The target is a DUF3791 domain-containing protein from Bacillota.

Target sequence: MAEKINEKDKMDFTIDTLIAMVVEELSEDLGKDSKEILADFCISKTGKALYDESTKLWWNGPSYIADIYKKELAVRESGK

Starting nanobody, numbered sequentially: DVQLVESGGGLVQPGGSLRLSCAASGFTSSIITMGWFRQAPGKEREFIGAIPILTGRTFYAVSVKGRFTISRDNSKNTLYLQMNSLRPEDTAVYYCAAKGPDRYFPFDFDYWGQGTLVTVSS

Structure prediction before any mutation:
């Protein structure tokens, strides 16, 4: 479908679309505004890993990524 | 459902410019990506470019990069395609498209307009 887009742009588009899907799922699950979720997600360990092409996290579906982020939040909330 | 209506198509000379608009209505809160595609007679539909709504970063097919620009207004209901340095091979029906959150694949768009014809000819 998108073979006429260079590989880096194709990868970046995939990641941006995944972030939108992850943020939408998290917004629903956590009852928070999407822009607030996006801001927090992008600076999180999960968000940074998603943007790091070498982690290959972007090969996974949005629910898997959202679950990783929720796990990160649970650790953060335990303060420890 | 989402309804998409394109406008702004017409006849333009090679080297000219044209601005397409796409008005979105209906259940627009479900849209996560909007984009443009085109289809010339006898050819397959071709991706032109897209903008994920939440990030606002634009992406383009190689054939149009540097010549075409996607933008969205602050109301988030209208998508634009600014086409510069038009060539005869840009002649096609241009479609606005939108993607909801349910489909896994980022290039699988769910909603489509009826299209607007752009003809680039001397």
């Amino acid at each position: 479908m998108a073979e006429k887009i260079n590989e880096k742009d194709k990868m970046d588009f995939t990641i941006d679309t995944l972030i939108a899907m992850v943020v939408e799922e998290l917004s629903e699950d956590l009852g928070k505004d999407s822009k607030e979720i996006l801001a927090d997600f992008c600076i999180s360990k999960t968000g940074k890993a998603l943007y790091d092409e070498s982690t290959k996290l972007w090969w996974n579906g949005p629910s898997y990524i959202a679950d990783i982020y929720k796990k990160e939040l649970a650790v953060r909330e335990s303060g420890k | 459902d989402v309804q998409l209506v394109e406008s702004g198509g017409g006849l333009v000379q090679p080297g000219g410019s044209l601005r397409l608009s796409c008005a979105a209505s209906g259940f627009t809160s479900s849209i996560i990506t909007m984009g443009w595609f085109r289809q010339a007679p006898g050819k397959e539909r071709e991706f032109i470019g897209a903008i994920p709504i939440l990030t606002g970063r634009t992406f383009y097919a190689v054939s149009v990069k540097g010549r075409f620009t996607i933008s969205r207004d602050n109301s988030k209901n209208t998508l634009y395609l600014q086409m510069n340095s038009l060539r005869p091979e840009d002649t096609a029906v241009y479609y606005c498209a939108a993607k909801g959150p349910d489909r896994y694949f980022p290039f699988d768009f769910d909603y489509w307009g009826q299209g607007t014809l752009v003809t680039v000819s001397s």

Nothing here is measured in a laboratory: structures are predicted, and each effect is judged from the computed interface.

The first candidate carries p.Pro106Ala in CDR3 and is a better predicted binder than the starting design. Proline rests against the target's helical Phe13, Thr14 and Thr17, and alanine keeps all of these partners. The contacts therefore do not explain the gain, though a smaller side chain or a freer backbone may let the loop settle more comfortably. This candidate becomes the reference, on which further edits are made.

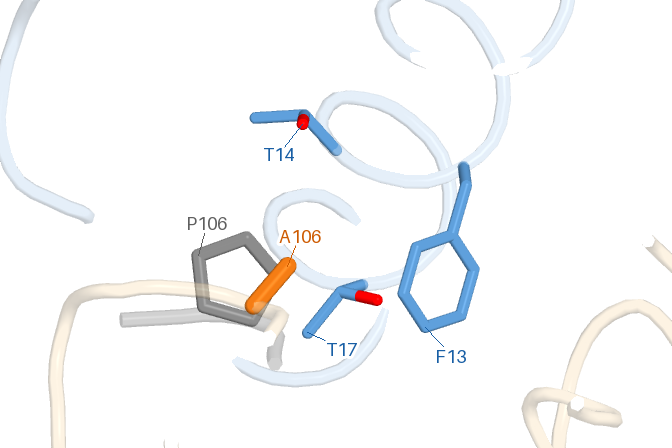
The p.Pro106Ala edit, with the old side chain gray, the new one orange, and target Phe13, Thr14 and Thr17 blue. Dashes in these pictures mark polar contacts in a single prediction; the text follows the consensus of the predictions, so the two can differ.

With p.Ile32Arg and p.Thr33Ile in CDR1, the modelled interaction gets much weaker. In the reference, Ile32 lies against target Met21 and Thr33 against target Phe13; the edited binder cannot be placed reliably. A charge beside methionine or extra bulk beside the aromatic ring could be responsible, but the effects cannot be separated. Neither edit is kept.

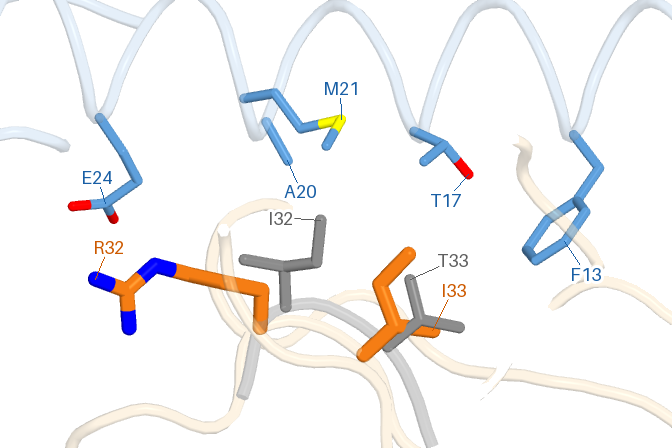
The p.Ile32Arg and p.Thr33Ile edits, with target Phe13, Thr17, Ala20, Met21 and Glu24.

Combining p.Tyr104Glu with the reversion p.Ala106Pro, both in CDR3, gives a poorer predicted binder. Tyrosine covers target Gly61 and Pro62, where a loop enters a helix, whereas glutamate reaches only Pro62. Position 106 keeps its partners, but binder Phe107 loses target Glu3. Since proline has already proved less favorable than alanine, the glutamate is not necessarily to blame. The reference stands.

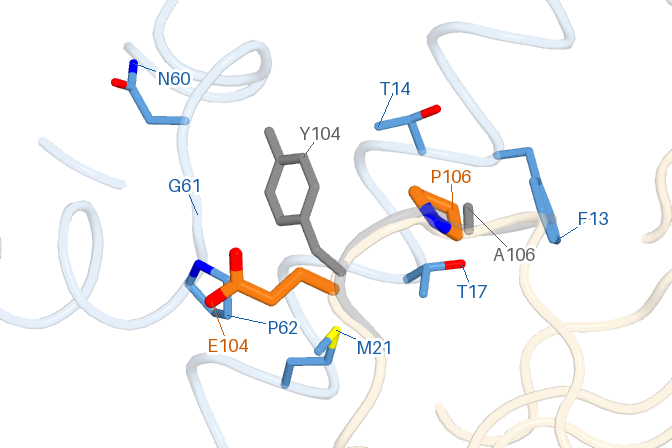
The p.Tyr104Glu and p.Ala106Pro edits, with target Phe13, Thr14, Thr17, Gly61 and Pro62 among the residues drawn.

When p.Ala106Pro is paired with p.Lys99Leu, also in CDR3, the modelled interface deteriorates sharply. Lys99 lies along target Thr17, while leucine meets target Met21 instead, and the restored proline no longer touches target Phe13. A branched hydrophobic residue may substitute poorly for the long, flexible lysine, although the reversion probably shares the cost. Both edits are dropped.

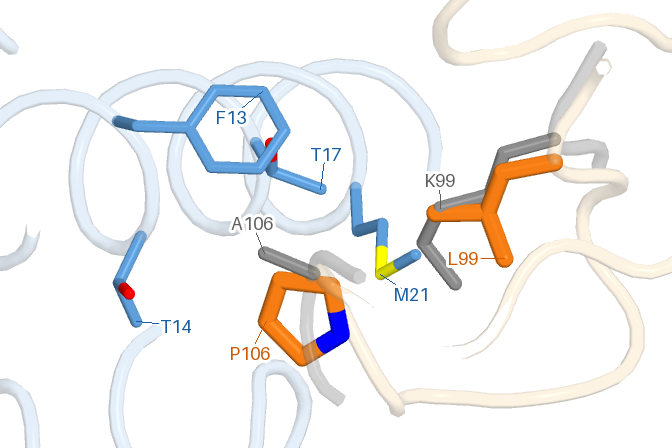
The p.Lys99Leu and p.Ala106Pro edits beside target Phe13, Thr14, Thr17 and Met21.

In CDR2, p.Leu54Met with p.Thr55Lys makes a far poorer predicted binder. Leu54 normally occupies a nonpolar patch formed by target Ala20, Val23 and Leu38, and Thr55 hydrogen bonds to target Asp16. Lysine might seem a natural partner for aspartate, but it cannot reproduce the short reach of a threonine hydroxyl. The candidate has no dependable binding geometry to test that explanation, and it is set aside.

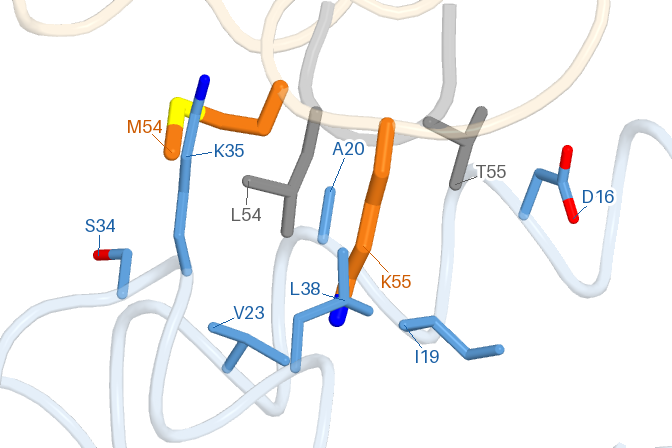
The p.Leu54Met and p.Thr55Lys variant laid onto the reference pose, near target Asp16, Ala20, Val23 and Leu38.

The edits p.Phe59Leu in CDR2 and p.Phe107Arg in CDR3 greatly weaken the modelled interaction. In the reference, Phe59 contacts target Asp9, Asp12, Phe13 and Asp16, while Phe107 contacts target Glu3, Lys10 and Phe13. After the edits, the placement of the binder is uncertain. Removing both rings plausibly dismantles an aromatic cluster around target Phe13, and the reference keeps them.

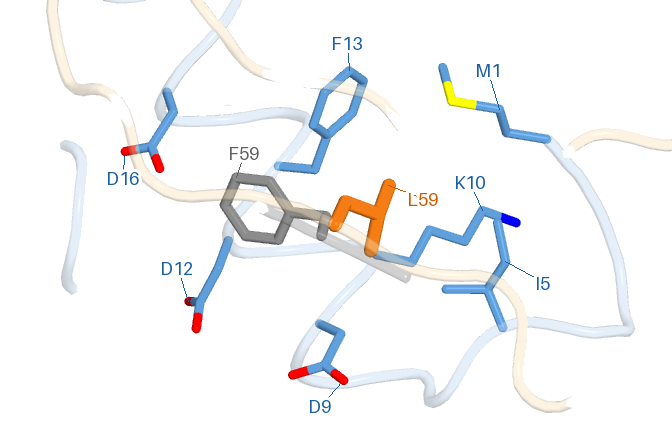
The p.Phe59Leu edit amid target residues including Asp9, Asp12, Phe13 and Asp16.

With p.Phe109Tyr alone, in CDR3, the modelled interface deteriorates severely. Phe109 only grazes target Phe13, yet adding a hydroxyl leaves no convincing arrangement of the complex. Direct contacts do not account for so large an effect. The ring may support the binder's own loop in a space that cannot accept a polar group. Phenylalanine stays.

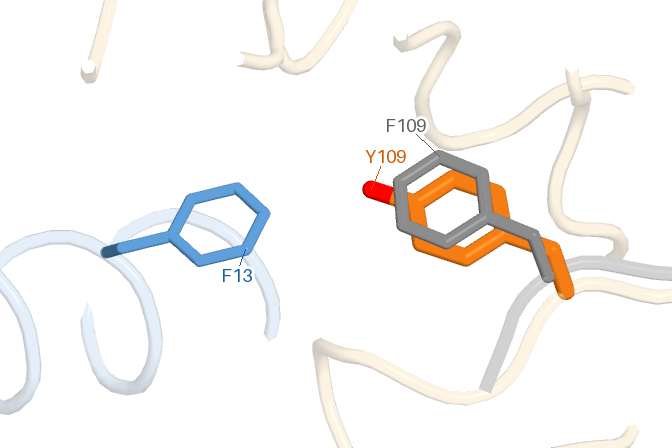
The p.Phe109Tyr edit, shown with target Phe13.

The candidate bearing p.Ala106Val is a poorer predicted binder. Valine touches the same target Phe13, Thr14 and Thr17, while nearby packing shifts: binder Phe47 gains target Ile5, and binder Phe107 exchanges target Glu3 for Ala2 and Ile5. With both valine and proline behind alanine, the simplest inference is that this position lies close to the helix and favors a small side chain. Alanine is retained.

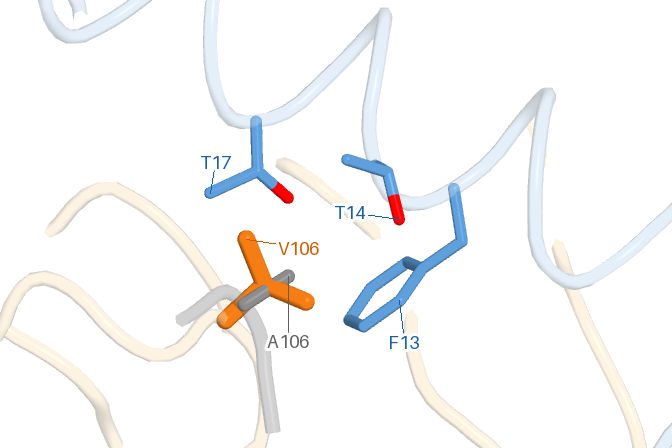
The p.Ala106Val edit against target Phe13, Thr14 and Thr17.

With p.Pro52Val in CDR2 and p.Tyr104Asn in CDR3, the modelled interaction gets much stronger. Valine keeps proline's contacts with target Phe13 and Asp16, and asparagine keeps target Pro62 while giving up Gly61. Elsewhere, binder Thr33, Arg57 and Lys99 gain packing against target Thr17, Asp16 and Met21, respectively. Binder Arg57, Phe59 and Phe107 release target Asp12, Asp9 and Glu3, in that order.

The pattern suggests that the binder settles more closely onto the middle of the target helix, although neither edit can be credited alone. Both join Ala106 in the new reference.

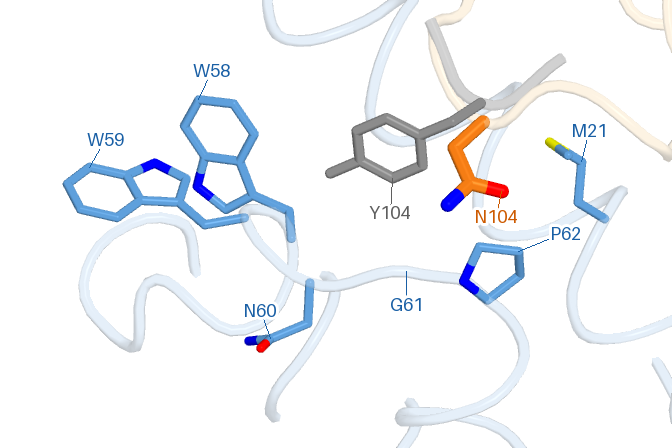
The p.Tyr104Asn edit, with target Met21 and the stretch from Trp58 to Pro62.

Introducing p.Leu54Tyr into CDR2 gives a poorer predicted binder than this new reference. Leucine contacts target Ala20, Val23, Ser34 and Leu38. Tyrosine loses Leu38 but reaches target Glu24 and hydrogen bonds to it, while binder Lys99 loses target Met21. The new polar bond apparently does not repay the loss of a compact aliphatic fit, so leucine remains.

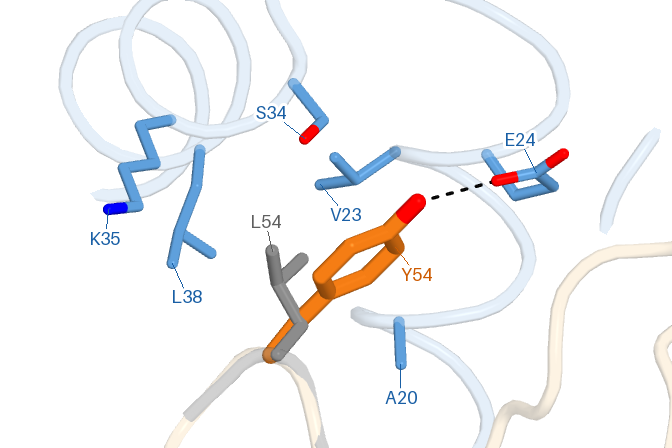
The p.Leu54Tyr edit among target Ala20, Val23, Glu24, Ser34, Lys35 and Leu38.

After p.Arg57Lys in CDR2, the modelled interaction is essentially unchanged. Arginine forms a salt bridge with target Asp16, whereas lysine lies against that residue without the bridge. The exact pairing thus seems dispensable, at least while a positive charge remains near this acidic surface. The reference keeps arginine.

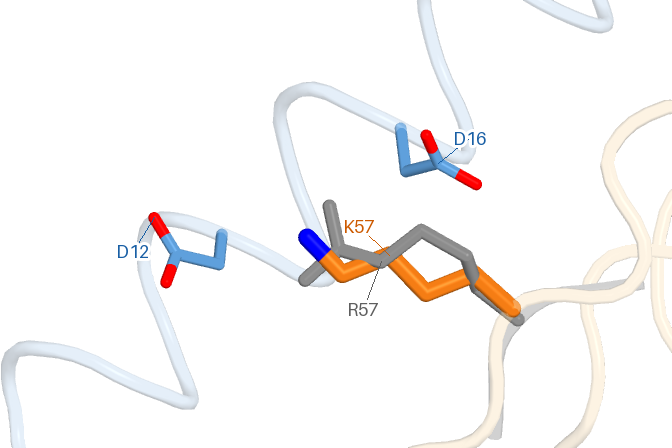
The p.Arg57Lys edit beside target Asp12 and Asp16.

Together, p.Ser30Arg in CDR1 and p.Val52His in CDR2 produce a far poorer predicted binder. Serine's hydrogen bond to target Glu24 gives way to a glancing arginine contact. Histidine retains target Phe13 and Asp16 and adds a hydrogen bond to Thr17, but its neighbors suffer: binder Thr33 loses target Thr17, Leu54 loses target Ala20, and Thr55 loses its hydrogen bond to target Asp16. This suggests crowding by the larger ring, though the arginine may contribute. Neither edit is adopted.

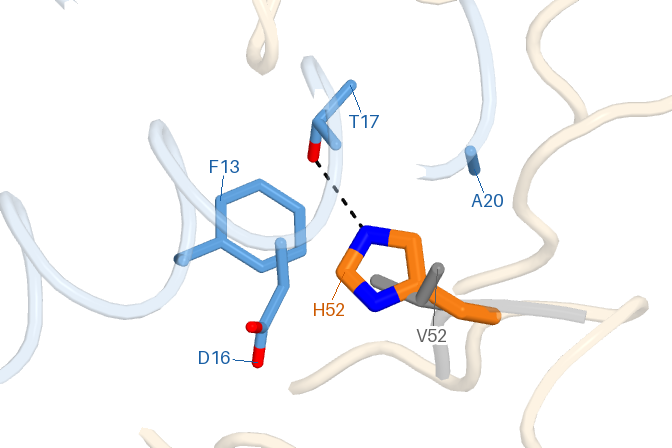
The p.Val52His edit, with target Phe13, Asp16, Thr17 and Ala20.

The pair p.Ser30Asn and p.Phe59Met leaves the modelled interface about as good as before. Asparagine gives up target Glu24. Methionine stays on target Phe13 but trades Asp12 and Asp16 for Ile5, Asp9 and Lys10. Binder Thr55 gains target Leu38 and Arg57 gains target Asp12 and Phe13, while binder Lys99, Asn104 and Ala106 lose target Met21, Pro62 and Phe13, respectively. Gains and losses appear to balance, and the reference is unchanged.

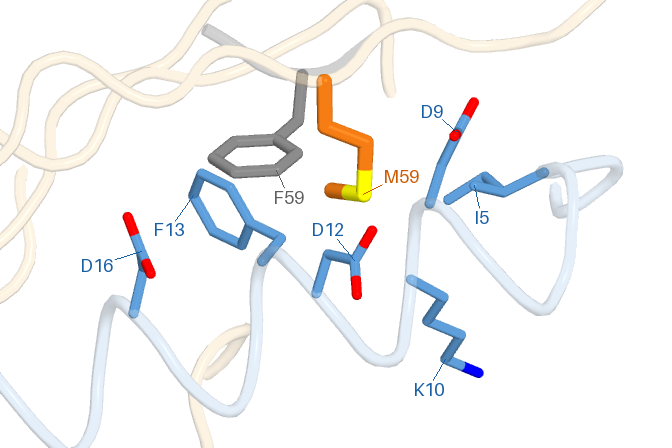
The p.Phe59Met edit, with target Ile5, Asp9, Lys10, Asp12, Phe13 and Asp16.

With p.Pro101Trp and p.Arg103Ile in CDR3, the modelled interaction gets weaker. Both original residues merely brush target Met21. Tryptophan makes fuller contact with target Met21 and Glu24, but isoleucine finds no lasting partner, and binder Lys99 and Asn104 lose target Met21 and Pro62. The added surface may come at the expense of the loop's shape. The candidate is discarded.

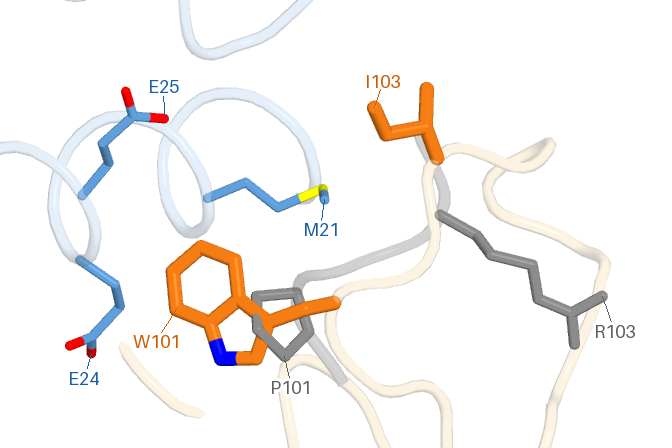
The p.Pro101Trp and p.Arg103Ile edits near target Met21, Glu24 and Glu25.

On its own, p.Phe59Met yields a predicted binder comparable to the reference. Methionine again contacts target Ile5, Asp9, Lys10 and Phe13, and the surrounding shifts recur, except that binder Asn104 keeps target Pro62. Position 59 therefore seems not to require a ring, since a flexible hydrophobic chain that reaches target Phe13 serves about as well. Phenylalanine is carried forward.

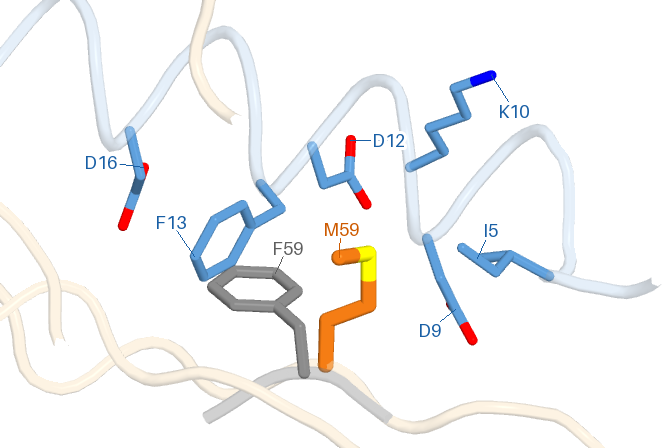
The single p.Phe59Met edit among target Ile5, Asp9, Lys10, Asp12, Phe13 and Asp16.

The modelled interaction holds steady with p.Ser30Glu in CDR1. The hydrogen bond to target Glu24 disappears, and glutamate makes no consistent contact, perhaps turning toward solvent to avoid the like charge. As with asparagine here, losing this bond appears to cost little. Serine stays in the reference.

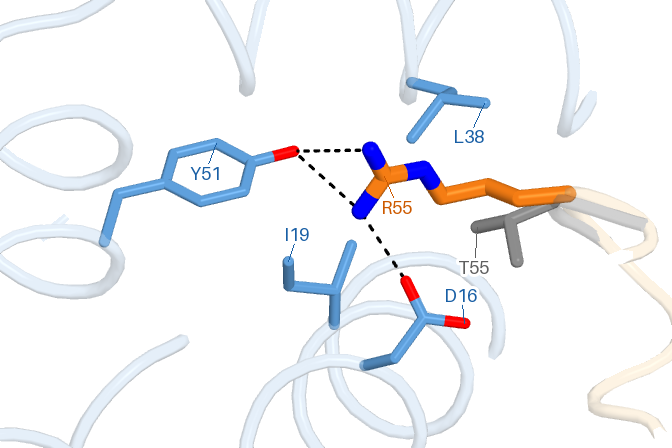
The p.Ser30Glu edit beside target Glu24.

Under p.Thr55Arg in CDR2 and p.Lys99Tyr in CDR3, the modelled interface deteriorates greatly. Arginine replaces threonine's hydrogen bond to target Asp16 with a salt bridge, touches target Leu38 and hydrogen bonds to target Tyr51. Tyrosine keeps lysine's partners, target Thr17 and Met21, and binder Arg57 gains target Asp12. However, binder Thr33, Leu54 and Asn104 lose target Thr17, Ser34 and Pro62, respectively. The bulkier pair may unseat the binder despite its attractive local contacts, and it is not kept.

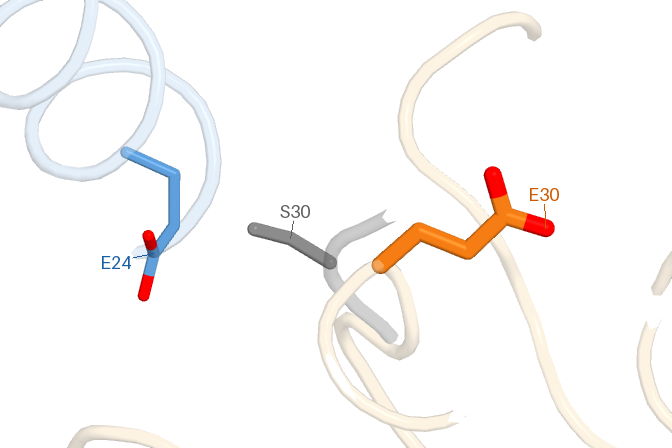
The p.Thr55Arg edit, with target Asp16, Ile19, Leu38 and Tyr51.

A candidate combining p.Lys99Tyr with p.Asn104Val is a much poorer predicted binder. Tyrosine holds target Thr17 but not Met21, valine lets go of target Pro62, and binder Thr33 and Ala106 both lose target Thr17. Every replacement of Lys99 accompanies a large decline, which suggests that its slender chain suits this spot, although it is never edited alone. The reference stands.

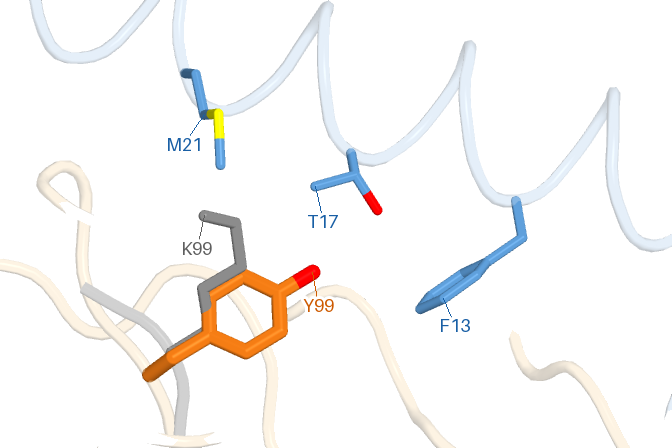
The p.Lys99Tyr edit against target Phe13, Thr17 and Met21.

The best design overall carries p.Pro52Val, p.Tyr104Asn and p.Pro106Ala. It is a far better predicted binder than the starting nanobody, and its interface is modelled with confidence.

Final sequence: DVQLVESGGGLVQPGGSLRLSCAASGFTSSIITMGWFRQAPGKEREFIGAIVILTGRTFYAVSVKGRFTISRDNSKNTLYLQMNSLRPEDTAVYYCAAKGPDRNFAFDFDYWGQGTLVTVSS

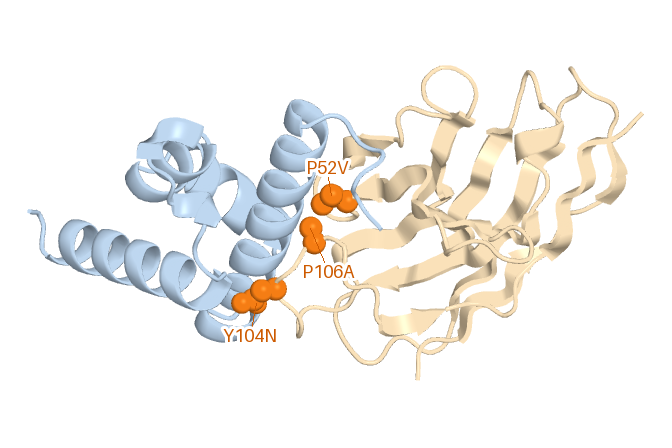
The whole final complex, with the target pale blue, the binder pale orange, and side chains that differ from the start as orange spheres.

The predictions favor a binder that fits closely along the target helix bearing Phe13, Asp16, Thr17 and Met21. Target Phe13 is the center, surrounded by binder Thr33, Ala50, Val52, Phe59, Ala106 and Phe107. Small alanine is preferred at binder position 106, compact valine at 52 does well together with asparagine at 104, and position 59 accepts phenylalanine or methionine. Farther along, aliphatic Ile32 and Leu54 cover the nonpolar surface around target Ala20, short polar Thr55 bonds to target Asp16, and flexible Lys99 spans target Thr17 and Met21. In the framework, Val62 makes a backbone hydrogen bond with target Lys4 and Lys65 pairs with target Asp9, though no edit tests either.

Binder position 30 tolerates asparagine or glutamate, and 57 tolerates lysine. The predictions disfavor valine or proline at 106 and tyrosine at 54 or 109. On the less certain evidence of paired edits, they also disfavor replacing Lys99, enlarging 52 or 55, and placing arginine at 32 or 107. Across these candidates, a new hydrogen bond or salt bridge from a bulkier side chain does not appear to make up for disturbed packing around it.